The starting design is a 90-residue minibinder that lays its fourth strand alongside a strand of its target, a DUF2007 domain-containing protein from Erysipelotrichales. Every structure and binding effect described here is predicted by computation, not measured.

Target sequence: MDMIAIWNRKEIMVTDNMERLAKARYALQGAGIQYSLITKNLSAVNRSAPPIAQGSHHNDAMYYLYVHKKDEDMALHVIQEAIRSF

Starting design: SKKYLVEMIATLTIKEGGKETEETPPAPVIIPEGRLDAFFAGIVMEEVKKPGAIVEVQVAKNKVTITVVIEDGDKKTIATIDADKTELPN

The paired strands run antiparallel, with binder Val55, Val57 and Val59 making backbone hydrogen bonds to target Thr39, Leu37 and Tyr35, respectively. The binder's first helix also reaches the target: its Asp37 forms a salt bridge with target Arg25, and its Val48 rests against target Thr39 and Asn41. Each mutant is built on, and compared with, the best design so far, called the template.

V57M changes a binder valine that holds target Leu37 through the backbone. The predicted verdict is a large gain, and the mutant becomes the template. Met57 keeps the backbone bond, while binder Val44 now meets target Thr39. The longer, flexible side chain may help the helix and strand settle against the target, although its own contacts do not explain the gain.

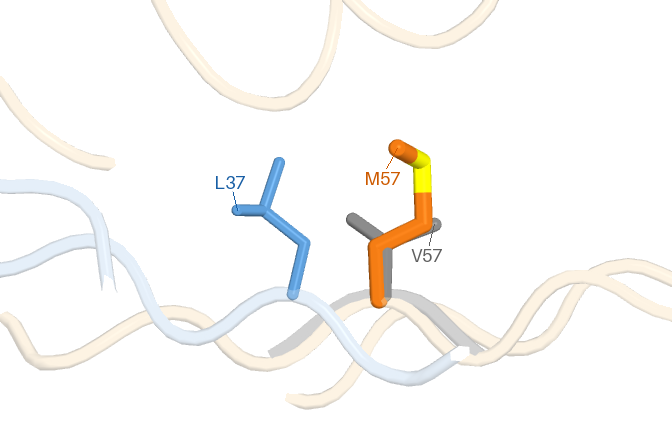
V57M beside target Leu37, with the old side chain gray, the new one orange and the target blue. In every panel, a dashed line is a polar contact in that particular model; the text goes by what most predictions agree on, which may be fewer bonds.

Q58M and V59I come together. Binder Gln58 hydrogen-bonds to the backbone of target Ile4 and lies against Ile4 and Ser36, while Val59 pairs with and leans on target Tyr35. As a result of these mutations, predicted affinity decreases sharply. The binder can no longer be placed reliably on the target. Methionine lacks glutamine's hydrogen-bonding amide, which may matter, but this pair cannot separate the two effects.

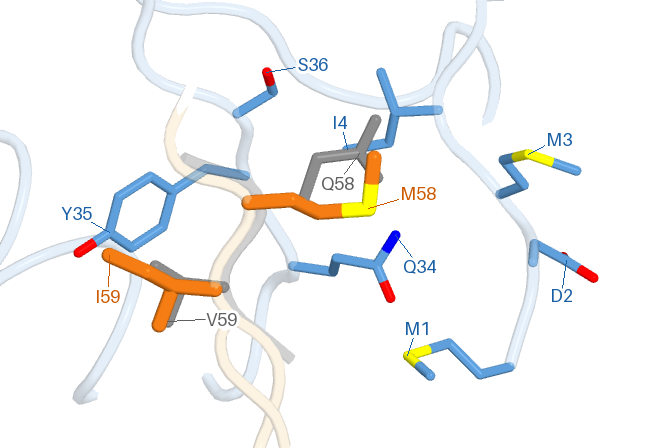
Q58M and V59I, with target Met1 to Ile4 and Gln34 to Ser36.

I54A shortens a binder side chain that touches target Lys40, and Q58L replaces the glutamine bonded to target Ile4. Introduced together, they severely compromise the computed affinity. No dependable bound arrangement emerges. Removing a packing contact and a polar contact from the same strand plausibly costs too much, though the share of each is unknown.

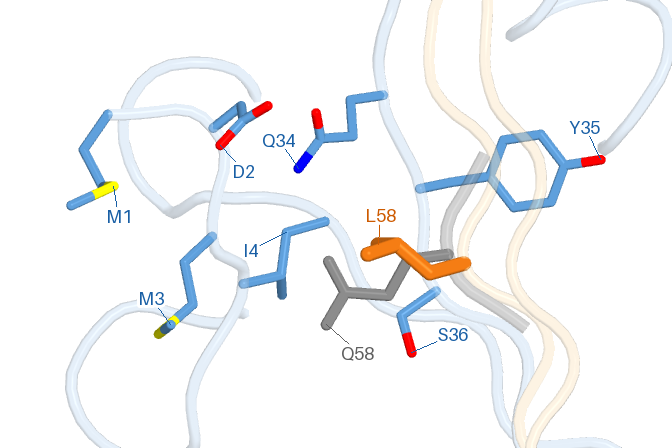
Q58L, with target residues including Ile4 and Ser36.

Q58E keeps the shape of the glutamine that sits against target Ile4 and Ser36, but makes it an acid. The modelled grip of this mutant loosens. Glu58 still shows a hydrogen bond to the Ile4 backbone and makes one to target Gln34, yet the packing against Ile4 and Ser36 is gone. A charged group is probably harder to tuck into this site than a neutral amide.

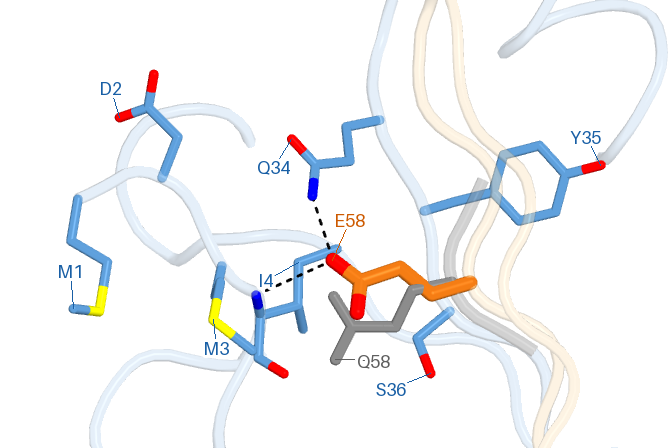
Q58E, with target residues including Ile4, Gln34 and Ser36.

V55Y puts an aromatic ring where binder valine pairs with the backbone of target Thr39. The binder bearing it is predicted to fall far short of the template. Tyr55 keeps the bond and presses on Thr39, and binder Pro51 reaches target Ala44, but binder Val44 loses Thr39. The ring seems to gain its contact at the helix's expense.

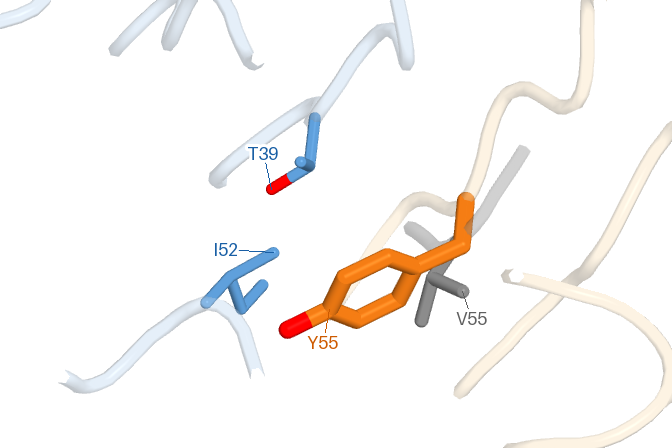
V55Y, with target Thr39 and Ile52.

E56P replaces a binder glutamate that hydrogen-bonds to target Ser36 and rests on Ile38. Next to the template, this mutant is expected to bind far worse. Its position on the target is uncertain. Proline has no backbone NH and restricts the chain's geometry, so it likely distorts the middle of the pairing strand.

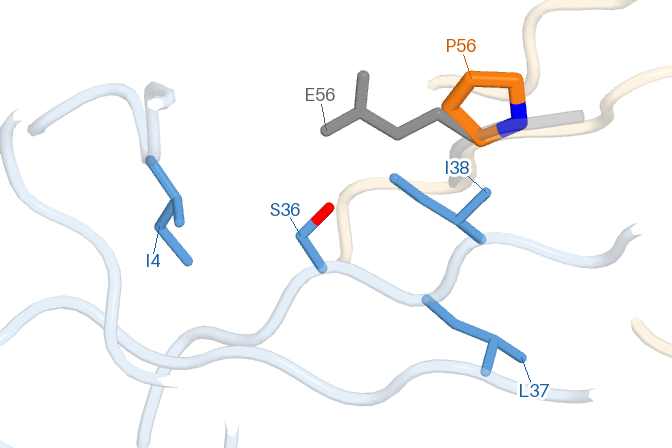
E56P, with target Ile4, Ser36, Leu37 and Ile38.

T65I and A79L alter the binder's fifth and sixth strands, where neither original residue has a lasting contact with the target. The computed verdict is a gain, and both mutations enter the template. Ile65 now lies against target Met1 and Met3, while Leu79 still makes no steady contact. A hydrophobic side chain suits those methionines and offers a plausible explanation, but neither mutation is tested alone.

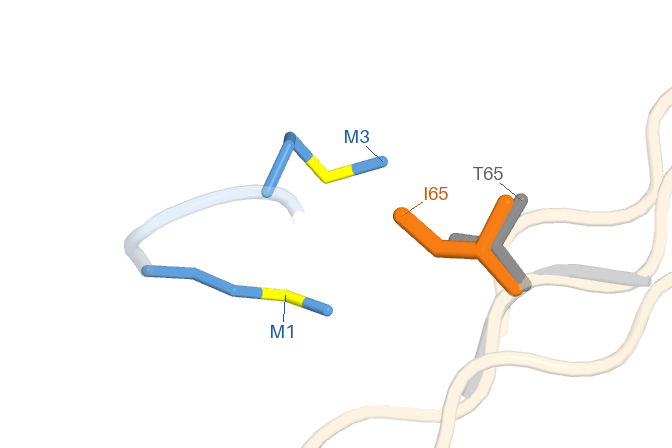
T65I, with target Met1 and Met3.

Q58D shortens and charges binder Gln58, which in this template touches target Met3, Ile4 and Ser36 and hydrogen-bonds to Gln34 and the Ile4 backbone. As a result, predicted affinity decreases. Asp58 makes only a hydrogen bond to Ser36, and binder Ile65 loses both target methionines. Aspartate appears too short to bridge the target's N-terminal segment and its strand, and may share glutamate's charge penalty.

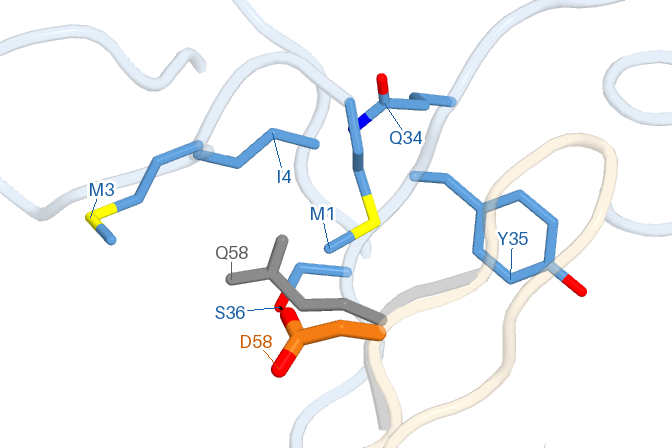
Q58D, with target residues including Met3, Ile4, Gln34 and Ser36.

V59I, now on its own, adds one carbon to the binder valine that pairs with and leans on target Tyr35. Introduced into the template, it greatly compromises the modelled affinity. Ile59 retains both interactions, while binder Val48 loses a contact the template makes with target Lys40. The site may have little spare room, but the local contacts do not account for so large a loss.

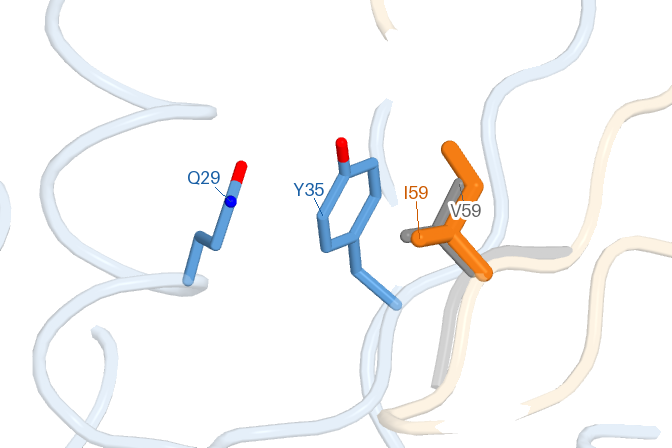
V59I, with target Gln29 and Tyr35.

A53L enlarges a binder alanine that only grazes target Asn41. The predicted grip loosens markedly. Leu53 merely brushes target Thr39, Lys40 and Asn41; binder Pro51 gains target Ala44, and binder Val48 loses Lys40. The extra bulk may shift this end of the interface without finding a pocket to fill.

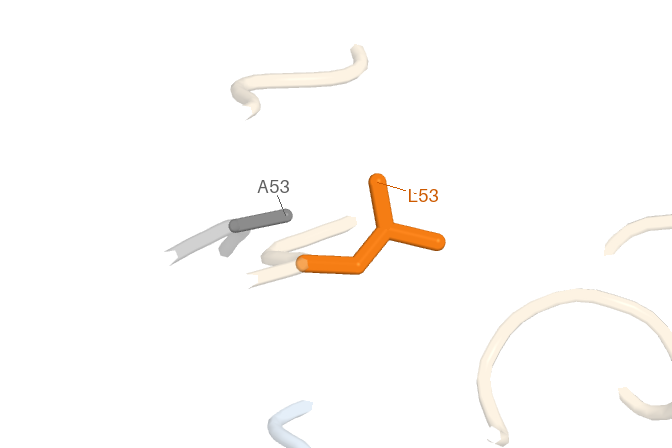
A53L, with no target residue near enough to be drawn.

V55W places the largest aromatic side chain at the binder position paired with target Thr39. In the prediction, the binder bearing it underperforms the template by a wide margin. Trp55 keeps the backbone bond and lies on Thr39, and binder Glu33 gains a hydrogen bond to target Gln29, but binder Val48 leaves both Thr39 and Lys40. Like tyrosine, tryptophan appears to compete with the helix for the same surface.

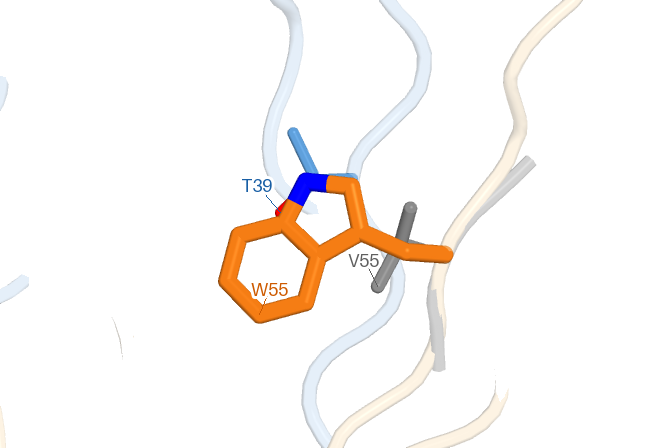
V55W, with target Thr39.

I54K and K63R change binder residues that touch target Lys40 and Met1, respectively. Next to the template, the double mutant is predicted to bind worse. Arg63 stays on Met1, whereas Lys54 contacts target Ile38 in place of Lys40. Repulsion between the two lysines is a reasonable guess, though the arginine could also contribute.

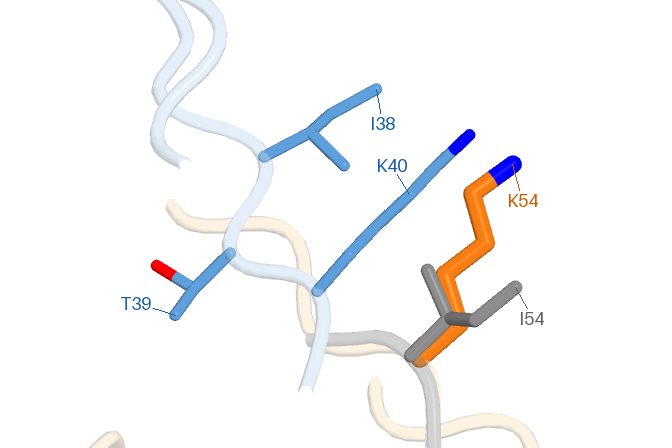
I54K, with target Ile38, Thr39 and Lys40.

D37T replaces the binder aspartate salt-bridged to target Arg25, and M57V restores valine opposite target Leu37. The predicted verdict is a large loss. Thr37 has no stable target contact, Val57 keeps the backbone bond, and binder Val48 slips off target Lys40. Methionine's earlier advantage suggests that the reversal hurts; the cost of losing the salt bridge cannot be separated from it.

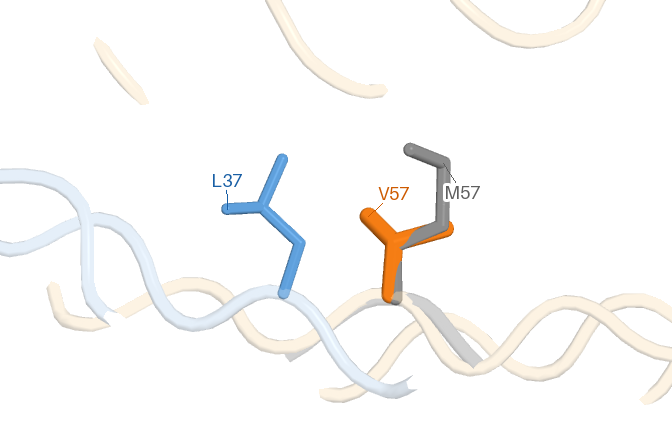
M57V, with target Leu37.

I9T puts a smaller, polar residue in the binder's first strand, at a position with no persistent target contact. With this mutation, computed affinity roughly holds, and the template keeps Ile9. Thr9 does not engage the target either, which probably explains why the exchange matters so little.

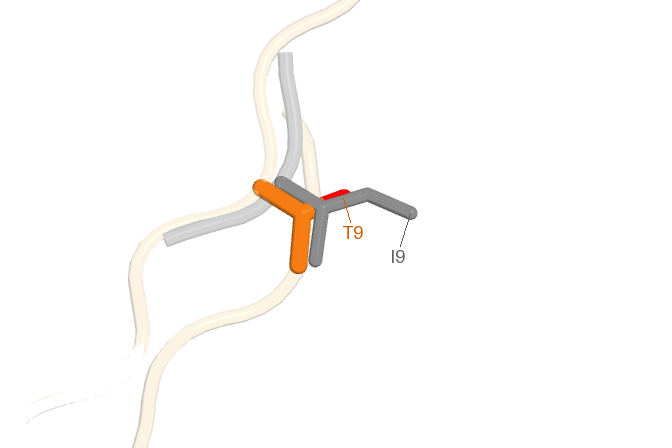
I9T, with no target residue within drawing range.

V55Y returns alongside K63F, changing the binder residues that meet target Thr39 and Met1. Introduced together, they leave the expected affinity heavily compromised. Tyr55 again adds packing on Thr39 to its backbone bond, Phe63 moves to target Met3, and binder Pro51 reaches target Ala44. Meanwhile binder Val48 loses Thr39 and Lys40, and binder Ala60 loses Met1. Tyrosine's earlier result could account for this one, so little can be concluded about phenylalanine.

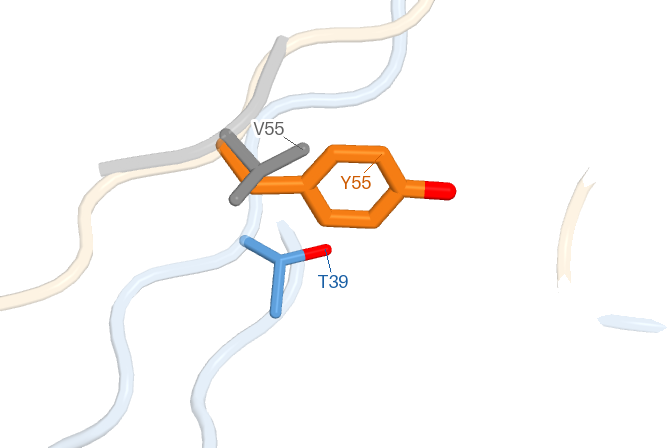
V55Y, with target Thr39.

E56Y substitutes an aromatic residue for the binder glutamate that bonds to target Ser36 and rests on Ile38. The modelled grip tightens, and this mutant becomes the template. Tyr56 gives up the hydrogen bond but stays on Ile38. Binder Met45 gains target Tyr63 and binder Gln58 gains target Met1, while binder Ile65 loses target Met3. A broad ring may cover the hydrophobic Ile38 well enough to outweigh the missing bond.

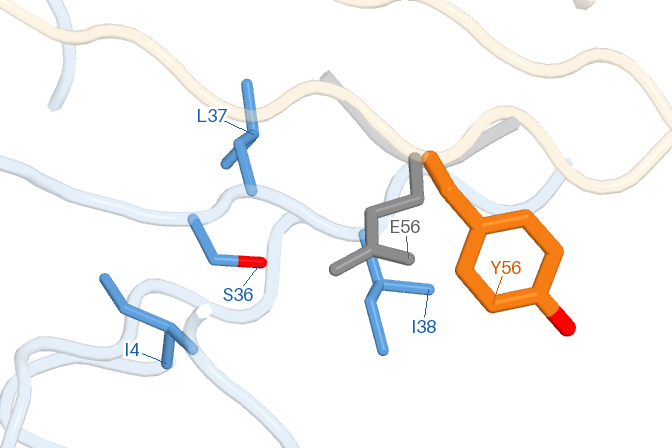
E56Y, with target Ile4, Ser36, Leu37 and Ile38.

Y56M exchanges that ring on target Ile38 for a flexible hydrophobic chain. The binder bearing it is predicted to perform far below the template. Met56 still touches Ile38, so the contacts alone do not explain the drop. Hydrophobicity is apparently not enough here, and tyrosine's flat, rigid shape may be what counts.

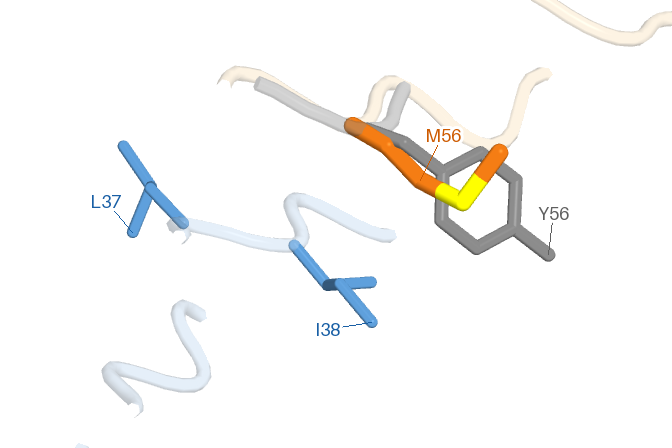
Y56M, with target Leu37 and Ile38.

The best design overall carries E56Y, V57M, T65I and A79L. It is predicted to bind far better than the starting design, and its interface is modelled with confidence.

Final design: SKKYLVEMIATLTIKEGGKETEETPPAPVIIPEGRLDAFFAGIVMEEVKKPGAIVYMQVAKNKVIITVVIEDGDKKTILTIDADKTELPN

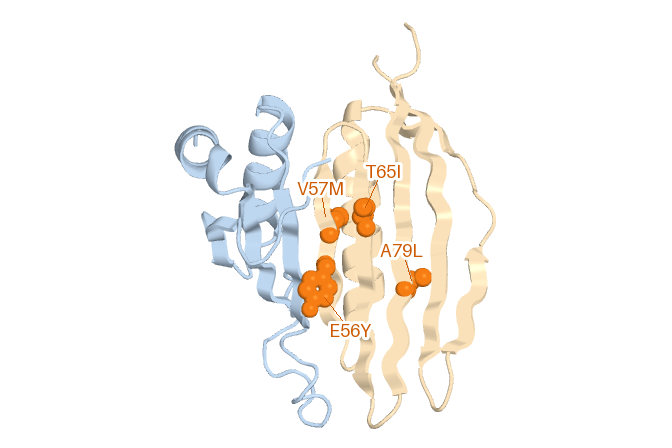
The whole final complex, with the target pale blue, the binder pale orange and the side chains that differ from the start as orange spheres.

Against this target, the predictions favor a binder strand whose positions 55, 57 and 59 pair with the backbone of target Thr39, Leu37 and Tyr35. Side chains matter even where those bonds persist: among the residues tried, compact valine is preferred at 55 and 59, and methionine at 57. Between them, position 56 does best with tyrosine over target Ile38, and position 58 with a neutral glutamine that reaches both target Ile4 and Gln34.

Around the strand, the favored design keeps the binder's helix close, with Val44 and Val48 on target Thr39, Met45 on target Tyr63 and Asp37 paired with target Arg25. It also sets hydrophobic Ile54 against target Lys40 and Ile65 against target Met1, although the evidence for binder positions 37, 54 and 65 comes only from double mutants. The predictions argue against leucine at binder position 53, large rings at 55, proline or methionine at 56, acids at 58 and isoleucine at 59. They also warn against extra bulk that wins a contact for the strand while costing the helix its own.